Substitutions in a minibinder against formamidopyrimidine-DNA glycosylase

The starting design is a helical, 91-residue minibinder modelled against formamidopyrimidine-DNA glycosylase, a DNA repair enzyme, from Bacteroidota. All structures and outcomes here are predictions, untested by experiment.

Target sequence: MPEGPSIVILKEAVQQFSGQNIIDVSGNSSIDILRLKNKTILEFKSWGKHFLICFDDFTVKIHMLMFGTYLINEKKETIPRLRLVFTNGEINFYTCSIKILEGDINLYYNWEEDVMSENWNPEKAKKSLDKIPNKMICDALLEQDIFSGVGNIIKNEVLYRCKIHPESLVGKIPLEDIQKLIDESVIYSFQFLDWKKKYELKKHWLAHTKKKMCSL

Starting design: SKYDEAIKILKDIYLKTDNPEIKAKALQMAVEVLAKKNGITIDELLAKLRKGGGGDLDDMDEEEINEVYRRLLRRMGFDEEEIDKIIEENN

A model of the two together, with the target as the first chain:
């Protein structure tokens, strides 16, 4: 399952299509995919584990889930859930959930809640934690309206680094340790992002090497 | 069958590696093999695993998606303890 860093990688990987007109669409998604034809993508955004394709009066939300994949300028033999064609390439999404969010995207998301957003607000996270003193910290870290983008991998590492038992009640954790946990959720998320980018580069490098050897 | 053997190999790869990218690839390939074994697409397979049948991922809430995924993993030969861990690790 992609956690926040994987969605940020996707957002960065498709930046070449920002501001581009969708010249063709196809796929087996149940949304009205023809609405996207001849529309210009205003922006790609991410909130937690949600990938967002923003248009003038609606946004396409894509959740990759456990088995979701995407290909840029490449396609599988199977029919994608959604295929977007541009003059400069294409994006194909597979095995994912796709929904249309009508109207202003800011009505659906608070960007201060995403641990990797430039608008991340650690003081809001602290206030949100103060409201749930009887919740276990392992559950609180997974609350997407407090720590959007934090999944089990990030949660487990943050708790390990901060030396906080997962079943500790939020209200029983010292303030200094709560602050350390909030800070570490950001720090580790960006370290995880960096590690994923290096692995993706290595994976590409290995595929390039195999292609070279087969041509000999 | 050759499909069952391939799924068994992919399951073993998933369980042996600590690399999340290899884990994801192994599960992805196992789903593809299982769909091929059944002569249907992955989307059709997921729809059949839905309680009551039909629909697709776009119409499911999180609880329903997780139940479909548990049924999928059972079909791949994972036991309940392994399934619980897989769902947790990929939450």
């Amino acid at each position: 399952m992609p956690e926040g860093p994987s969605i940020v990688i996707l957002k960065e990987a498709v930046q070449q299509f920002s501001g581009q007109n969708i010249i063709d669409v196809s796929g087996n998604s149940s949304i009205d995919i023809l609405r996207l034809k001849n529309k210009t993508i205003l922006e790609f955004k991410s909130w937690g584990k949600h990938f967002l394709i923003c248009f003038d009066d609606f946004t396409v939300k894509i959740h990759m889930l456990m088995f979701g994949t995407y290909l840029i300028n490449e396609k599988k033999e199977t029919i994608p859930r959604l295929r977007l064609v541009f003059t400069n390439g294409e994006i194909n999404f597979y095995t994912c959930s796709i929904k249309i969010l009508e109207g202003d995207i800011n009505l659906y998301y608070n960007w201060e809640e995403d641990v990797m957003s430039e608008n991340w607000n650690p003081e809001k996270a602290k206030k949100s934690l103060d409201k749930i003193p009887n919740k276990m910290i392992c559950d609180a870290l997974l609350e997407q309206d407090i720590f959007s983008g934090v999944g089990n991998i990030i949660k487990n590492e943050v708790l390990y680094r901060c030396k906080i038992h997962p079943e500790s009640l939020v209200g029983k954790i010292p303030l200094e340790d709560i602050q350390k946990l909030i800070d570490e959720s950001v720090i580790y998320s960006f370290q995880f992002l960096d590690w994923k980018k290096k692995y993706e580069l290595k994976k590409h490098w290995l595929a390039h090497t195999k292609k070279k050897m087969c041509s000999l | 069958s050759k499909y069952d053997e391939a799924i068994k190999i992919l399951k073993d790869i998933y369980l042996k590696t600590d690399n999340p990218e290899i884990k994801a690839k192994a599960l992805q390939m196992a789903v593809e093999v299982l769909a091929k074994k059944n002569g249907i697409t992955i989307d059709e397979l997921l729809a059949k695993l839905r309680k009551g049948g039909g629909g697709d991922l776009d119409d499911m809430d999180e609880e329903e998606i997780n139940e479909v995924y548990r049924r999928l993993l059972r079909r791949m030969g994972f036991d309940e303890e392994e399934i619980d861990k897989i769902i947790e690790e990929n939450n």

Binder residues Leu27, Val31, Tyr69 and Leu72, from helices 2 and 4, gather around target Phe67. A binder loop carrying Asp56, Leu57 and Asp58 lies against target Ser29, Ser30, Arg81 and Thr95 to Ile98. Binder Glu21 pairs with target Lys196, and the binder's tail reaches target Met1 and Lys49.

Each variant is made from, and compared with, the parent sequence, meaning the best design so far. Target residues are marked as such; all others belong to the binder.

Variant 1. The model estimates that Q28Y/L46F/L57R greatly diminishes binding. In the loop, Leu57 rests against target Leu65, Thr95, Cys96 and Ser97, whereas arginine only grazes target Arg81. Tyr28 keeps helix 2 in contact with target Thr69, and Phe46 in helix 3 reaches target Phe67. Trading the leucine's packing for a positive charge near another arginine is a plausible cause, though it is not isolated.

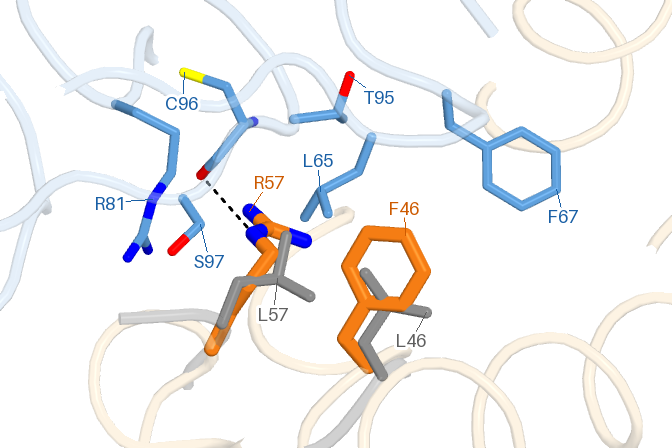
L57R and L46F near target Leu65, Phe67, Arg81 and Thr95, with old side chains gray, new ones orange and target residues blue. Each close-up shows one of several predicted models, with close polar atoms joined by dashes; the discussion ignores those that don't recur across predictions.

Variant 2. L57W/L72Y/N90W — predicted effect: unfavorable for binding. Trp57 retains target Leu65 and Thr95 but loses target Cys96 and Ser97. Tyr72 still meets target Phe67, while Trp90 in helix 5 keeps target Met1 and exchanges target Met66 for target Pro2. The larger rings may fit less well, despite new contacts elsewhere.

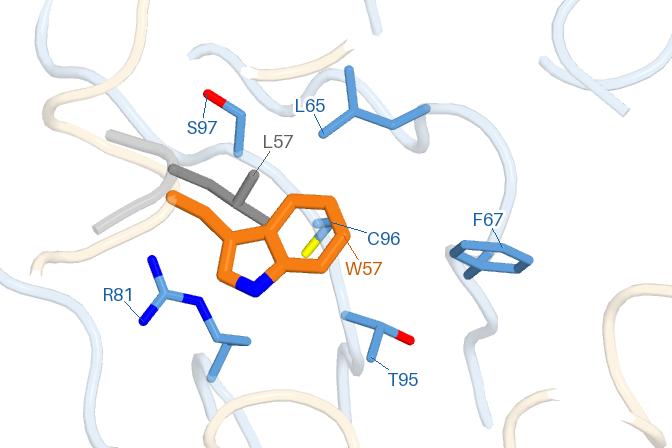
L57W beside target Leu65, Thr95, Cys96 and Ser97.

Variant 3. Grafting E89A onto the parent sequence leaves its predicted grip on the target about the same. Glu89 in helix 5 has no lasting partner, and alanine only brushes target Asn152, so there seems little to lose or gain.

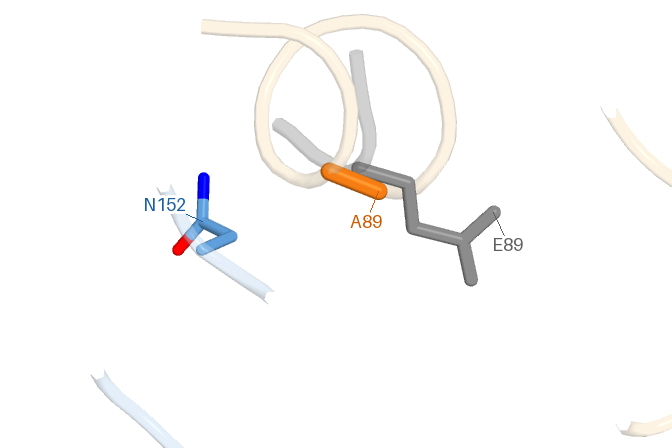
E89A near target Asn152.

Variant 4. In this model, D58Q appears to leave the binder far worse at binding the target. Asp58 hydrogen-bonds to target Ser29 and Ser30 and to the backbone of target Ser30 and Ile98, and forms a salt bridge with target Arg81. With glutamine, the binder cannot be placed reliably. This polar site probably suits a short, charged carboxylate better than a longer, neutral amide.

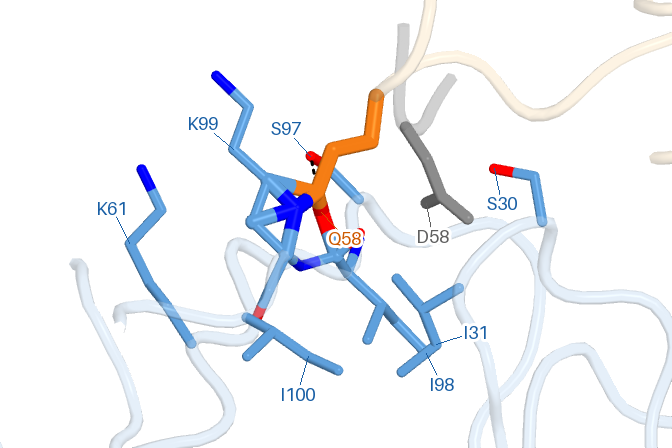
D58Q with target Ser30, Ser97, Ile98 and Lys99.

Variant 5. The model estimates that D56N boosts binding. This loop position gives up its salt bridge to target Arg81, but asparagine still lies against that residue and hydrogen-bonds to it, to target Ser30 and to the backbone of target Asn28. Asp43 now pairs with target Arg81. An amide both donates and accepts hydrogen bonds, which may suit this polar edge. The variant replaces the starting design as the parent sequence.

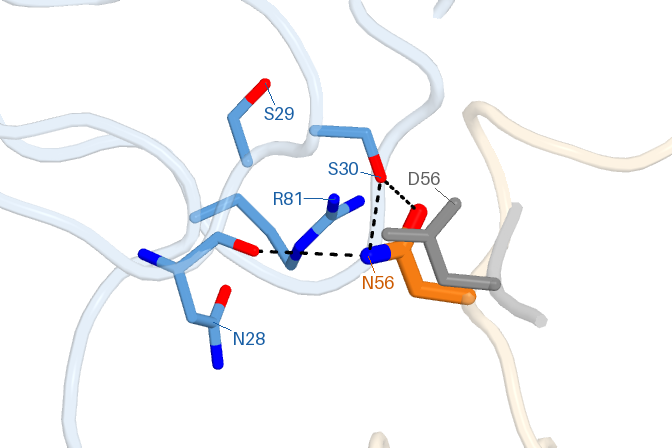
D56N among target Asn28, Ser29, Ser30 and Arg81.

Variant 6. P20V — predicted effect: roughly neutral for binding. Pro20 in helix 2 touches target Ile153, while valine finds no consistent partner. That contact apparently contributes little, and proline stays.

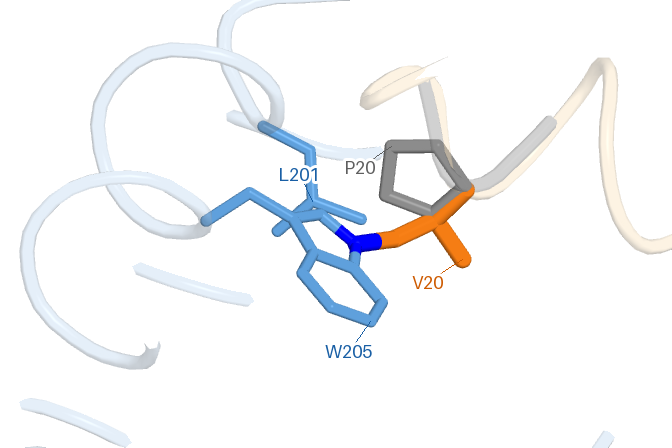
P20V with target Leu201 and Trp205, the old binder superimposed on the new pose.

Variant 7. Adding E21I/D43E/D58E to the parent sequence loosens its modelled grip. Ile21 replaces the salt bridge to target Lys196 with packing against target Lys196 and Tyr199. Glu43 in helix 3 stays paired with target Arg81 and adds target Thr95. Glu58 keeps many hydrogen bonds but loses the salt bridge to target Arg81. Either lost charge pair could explain the decline.

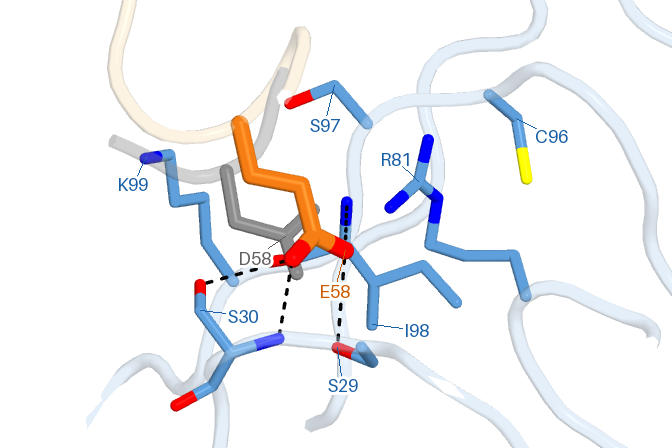
D58E among target Ser29, Ser30, Arg81, Ile98 and Lys99.

Variant 8. In this model, Q28R/L73F/N91Q appears to make the binder better at binding. Leu73 in helix 4 has no stable contact, but phenylalanine reaches target Met66 and Phe67. Arg28 lies against target Phe67, which glutamine only skims, and Gln91 keeps the main-chain hydrogen bond to target Lys49. Leu27 also meets target Phe67, and Tyr69 bonds to the backbone of target Met66. Fuller burial of this hydrophobic loop may explain the gain, though no single substitution can be credited. All three are carried forward.

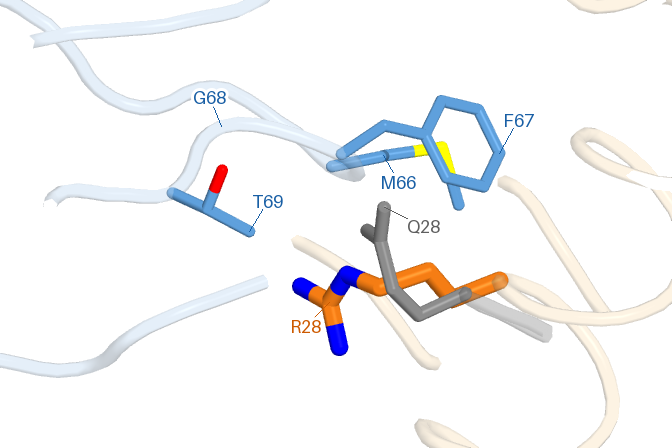
Q28R beside target Met66, Phe67, Gly68 and Thr69.

Variant 9. The model estimates that E21N/D58S/Y69F sharply reduces binding. Asn21 loses the salt bridge to target Lys196. Ser58 retains a bond to the backbone of target Ile98 but loses target Ser29 and Arg81. Phe69 preserves the ring packing but lacks the hydroxyl to bond with the backbone of target Met66. Polar contacts vanish at three sites, so their costs cannot be separated.

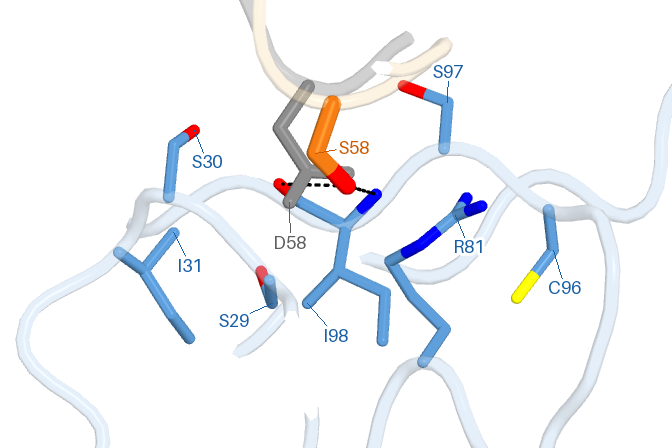
D58S with target Ser29, Ser30, Arg81 and Ile98.

Variant 10. D43Q/D58H/E89N — predicted effect: strongly unfavorable for binding. His58 hydrogen-bonds to target Arg81 but abandons target Ser29, Ser30 and Ile98, and neighboring Leu57 slips off target Thr95 and Cys96. Gln43 trades target Arg81 for the backbone of target Thr95, and the Asn89 backbone bonds to target Asn152. The histidine ring may be too bulky for the aspartate's site, unsettling the loop.

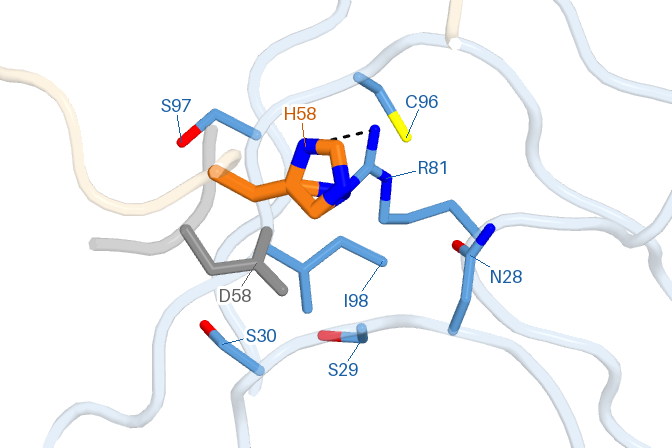
D58H with target Ser29, Ser30, Arg81 and Ile98.

Variant 11. Grafting E21A/D58N/F73S onto the parent sequence greatly weakens its predicted grip. No reliable binding arrangement emerges, so new contacts cannot be read. The substitutions remove the charges that pair with target Lys196 and Arg81, along with a ring covering target Met66 and Phe67, and any of these losses may matter.

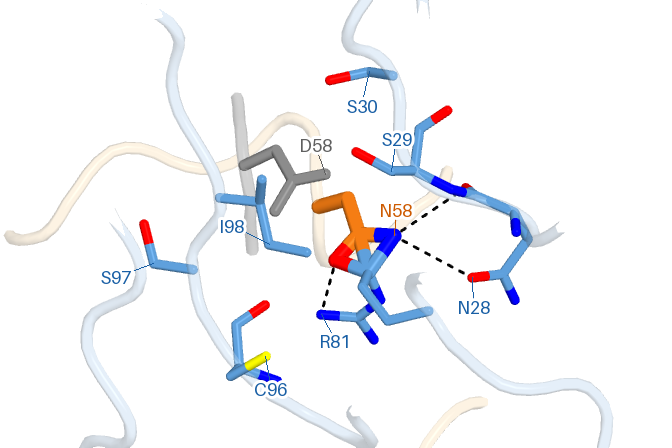
D58N near target Ser29, Ser30, Arg81 and Ile98.

Variant 12. In this model, T41S/I65L/L72A appears to improve binding. Loop residue Ser41 still touches target Thr78, binder Leu65 in helix 4 keeps the contact with target Leu65, and Ala72 no longer reaches target Phe67. These contacts alone do not explain the gain. Asp43, however, regains its salt bridge to target Arg81 and adds hydrogen bonds to target Thr95, while Asn56 and Asp59 release target Ser30, suggesting a small repositioning. This variant becomes the parent sequence.

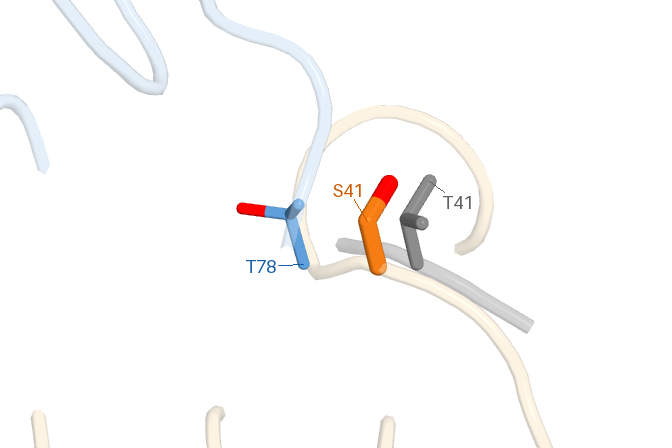
T41S beside target Thr78.

Variant 13. The model estimates that D12N/K25R/I86V leaves binding essentially unchanged. These positions, in helices 1, 2 and 5, make no lasting target contact before or after. The Gln91 backbone switches from target Lys49 to target Asn152, and the parent sequence stays.

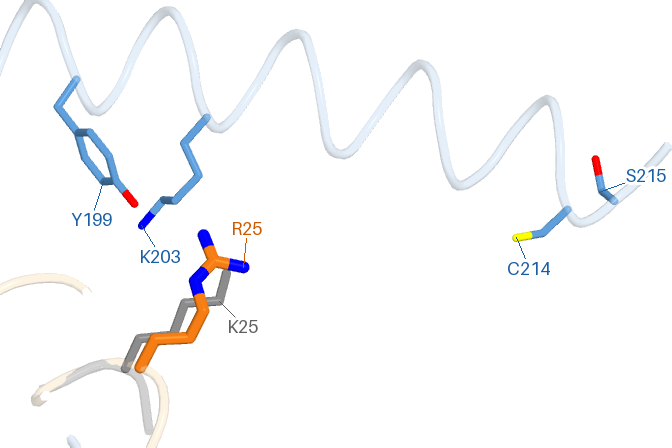
K25R with target Tyr199, Lys203, Cys214 and Ser215.

Variant 14. L27K/N56F/E88D — predicted effect: unfavorable for binding. Lys27 only skims target Phe67, against which leucine sits. Phe56 rests on target Asn28, Ser30 and Arg81 but loses the hydrogen bond to that arginine. Position 88 remains marginal near target Asn152. A charge beside the hydrophobic loop and the missing hydrogen bond are both plausible costs.

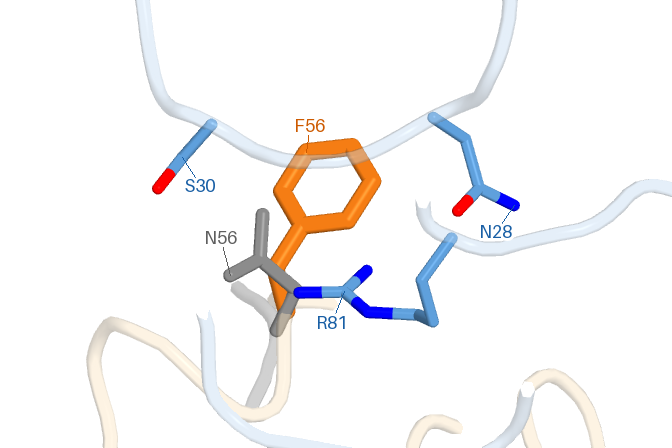
N56F beside target Asn28, Ser30 and Arg81.

Variant 15. Introducing F73H into the parent sequence loosens its computed grip. Histidine still contacts target Met66 and Phe67, but Leu27 loses its packing against target Phe67. The smaller, more polar ring is probably a poorer cover for these nonpolar side chains.

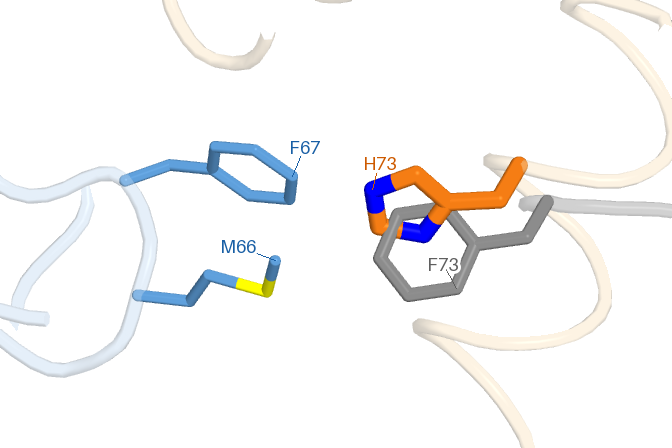
F73H beside target Met66 and Phe67.

Variant 16. In this model, K25R alone appears to leave the binder no better or worse at binding. Neither lysine nor arginine engages the target steadily from this helix 2 position, consistent with variant 13, and lysine stays.

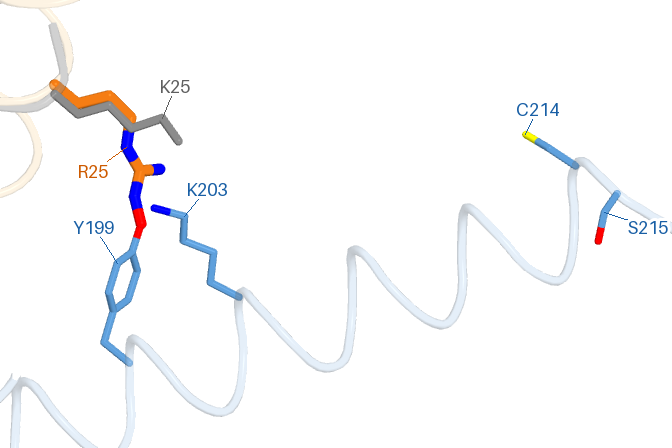
K25R with target Tyr199, Lys203, Cys214 and Ser215.

The best design is variant 12, which carries Q28R/T41S/D56N/I65L/L72A/L73F/N91Q relative to the start. It is predicted to bind far better than the starting design, with a confidently modelled interface.

Final design: SKYDEAIKILKDIYLKTDNPEIKAKALRMAVEVLAKKNGISIDELLAKLRKGGGGNLDDMDEEELNEVYRRAFRRMGFDEEEIDKIIEENQ

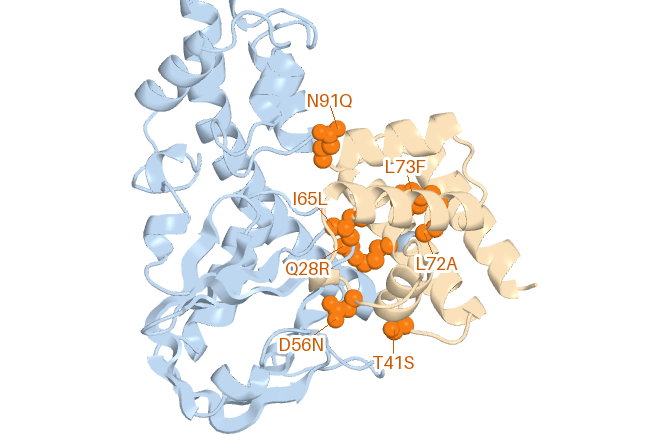
The final complex, with the target pale blue, the binder pale orange and side chains that differ from the start as orange spheres.

The predictions favor a binder that holds two regions of this target. At the polar site formed by target Ser29, Ser30, Arg81 and Ile98, they favor aspartate at binder position 58. Every variant replacing it fares worse, although only glutamine is tried alone. Asparagine is preferred over aspartate at 56, and the best design keeps the aliphatic Leu57 against target Leu65, Thr95 and Cys96, with Asp43 bridging target Arg81 and Thr95.

Around target Met66 and Phe67, the predictions favor nonpolar cover, supplied by Leu27, Val31, Tyr69 and Phe73, with Arg28 alongside. Leu72 is dispensable in that setting, and positions 20, 25 and 89 tolerate the single substitutions tried. The predictions argue most directly against replacing Asp58 or putting a polar ring at 73. On weaker evidence from combined substitutions, they also disfavor charge or extra bulk at 57, lysine at 27, and losing the salt bridge between Glu21 and target Lys196.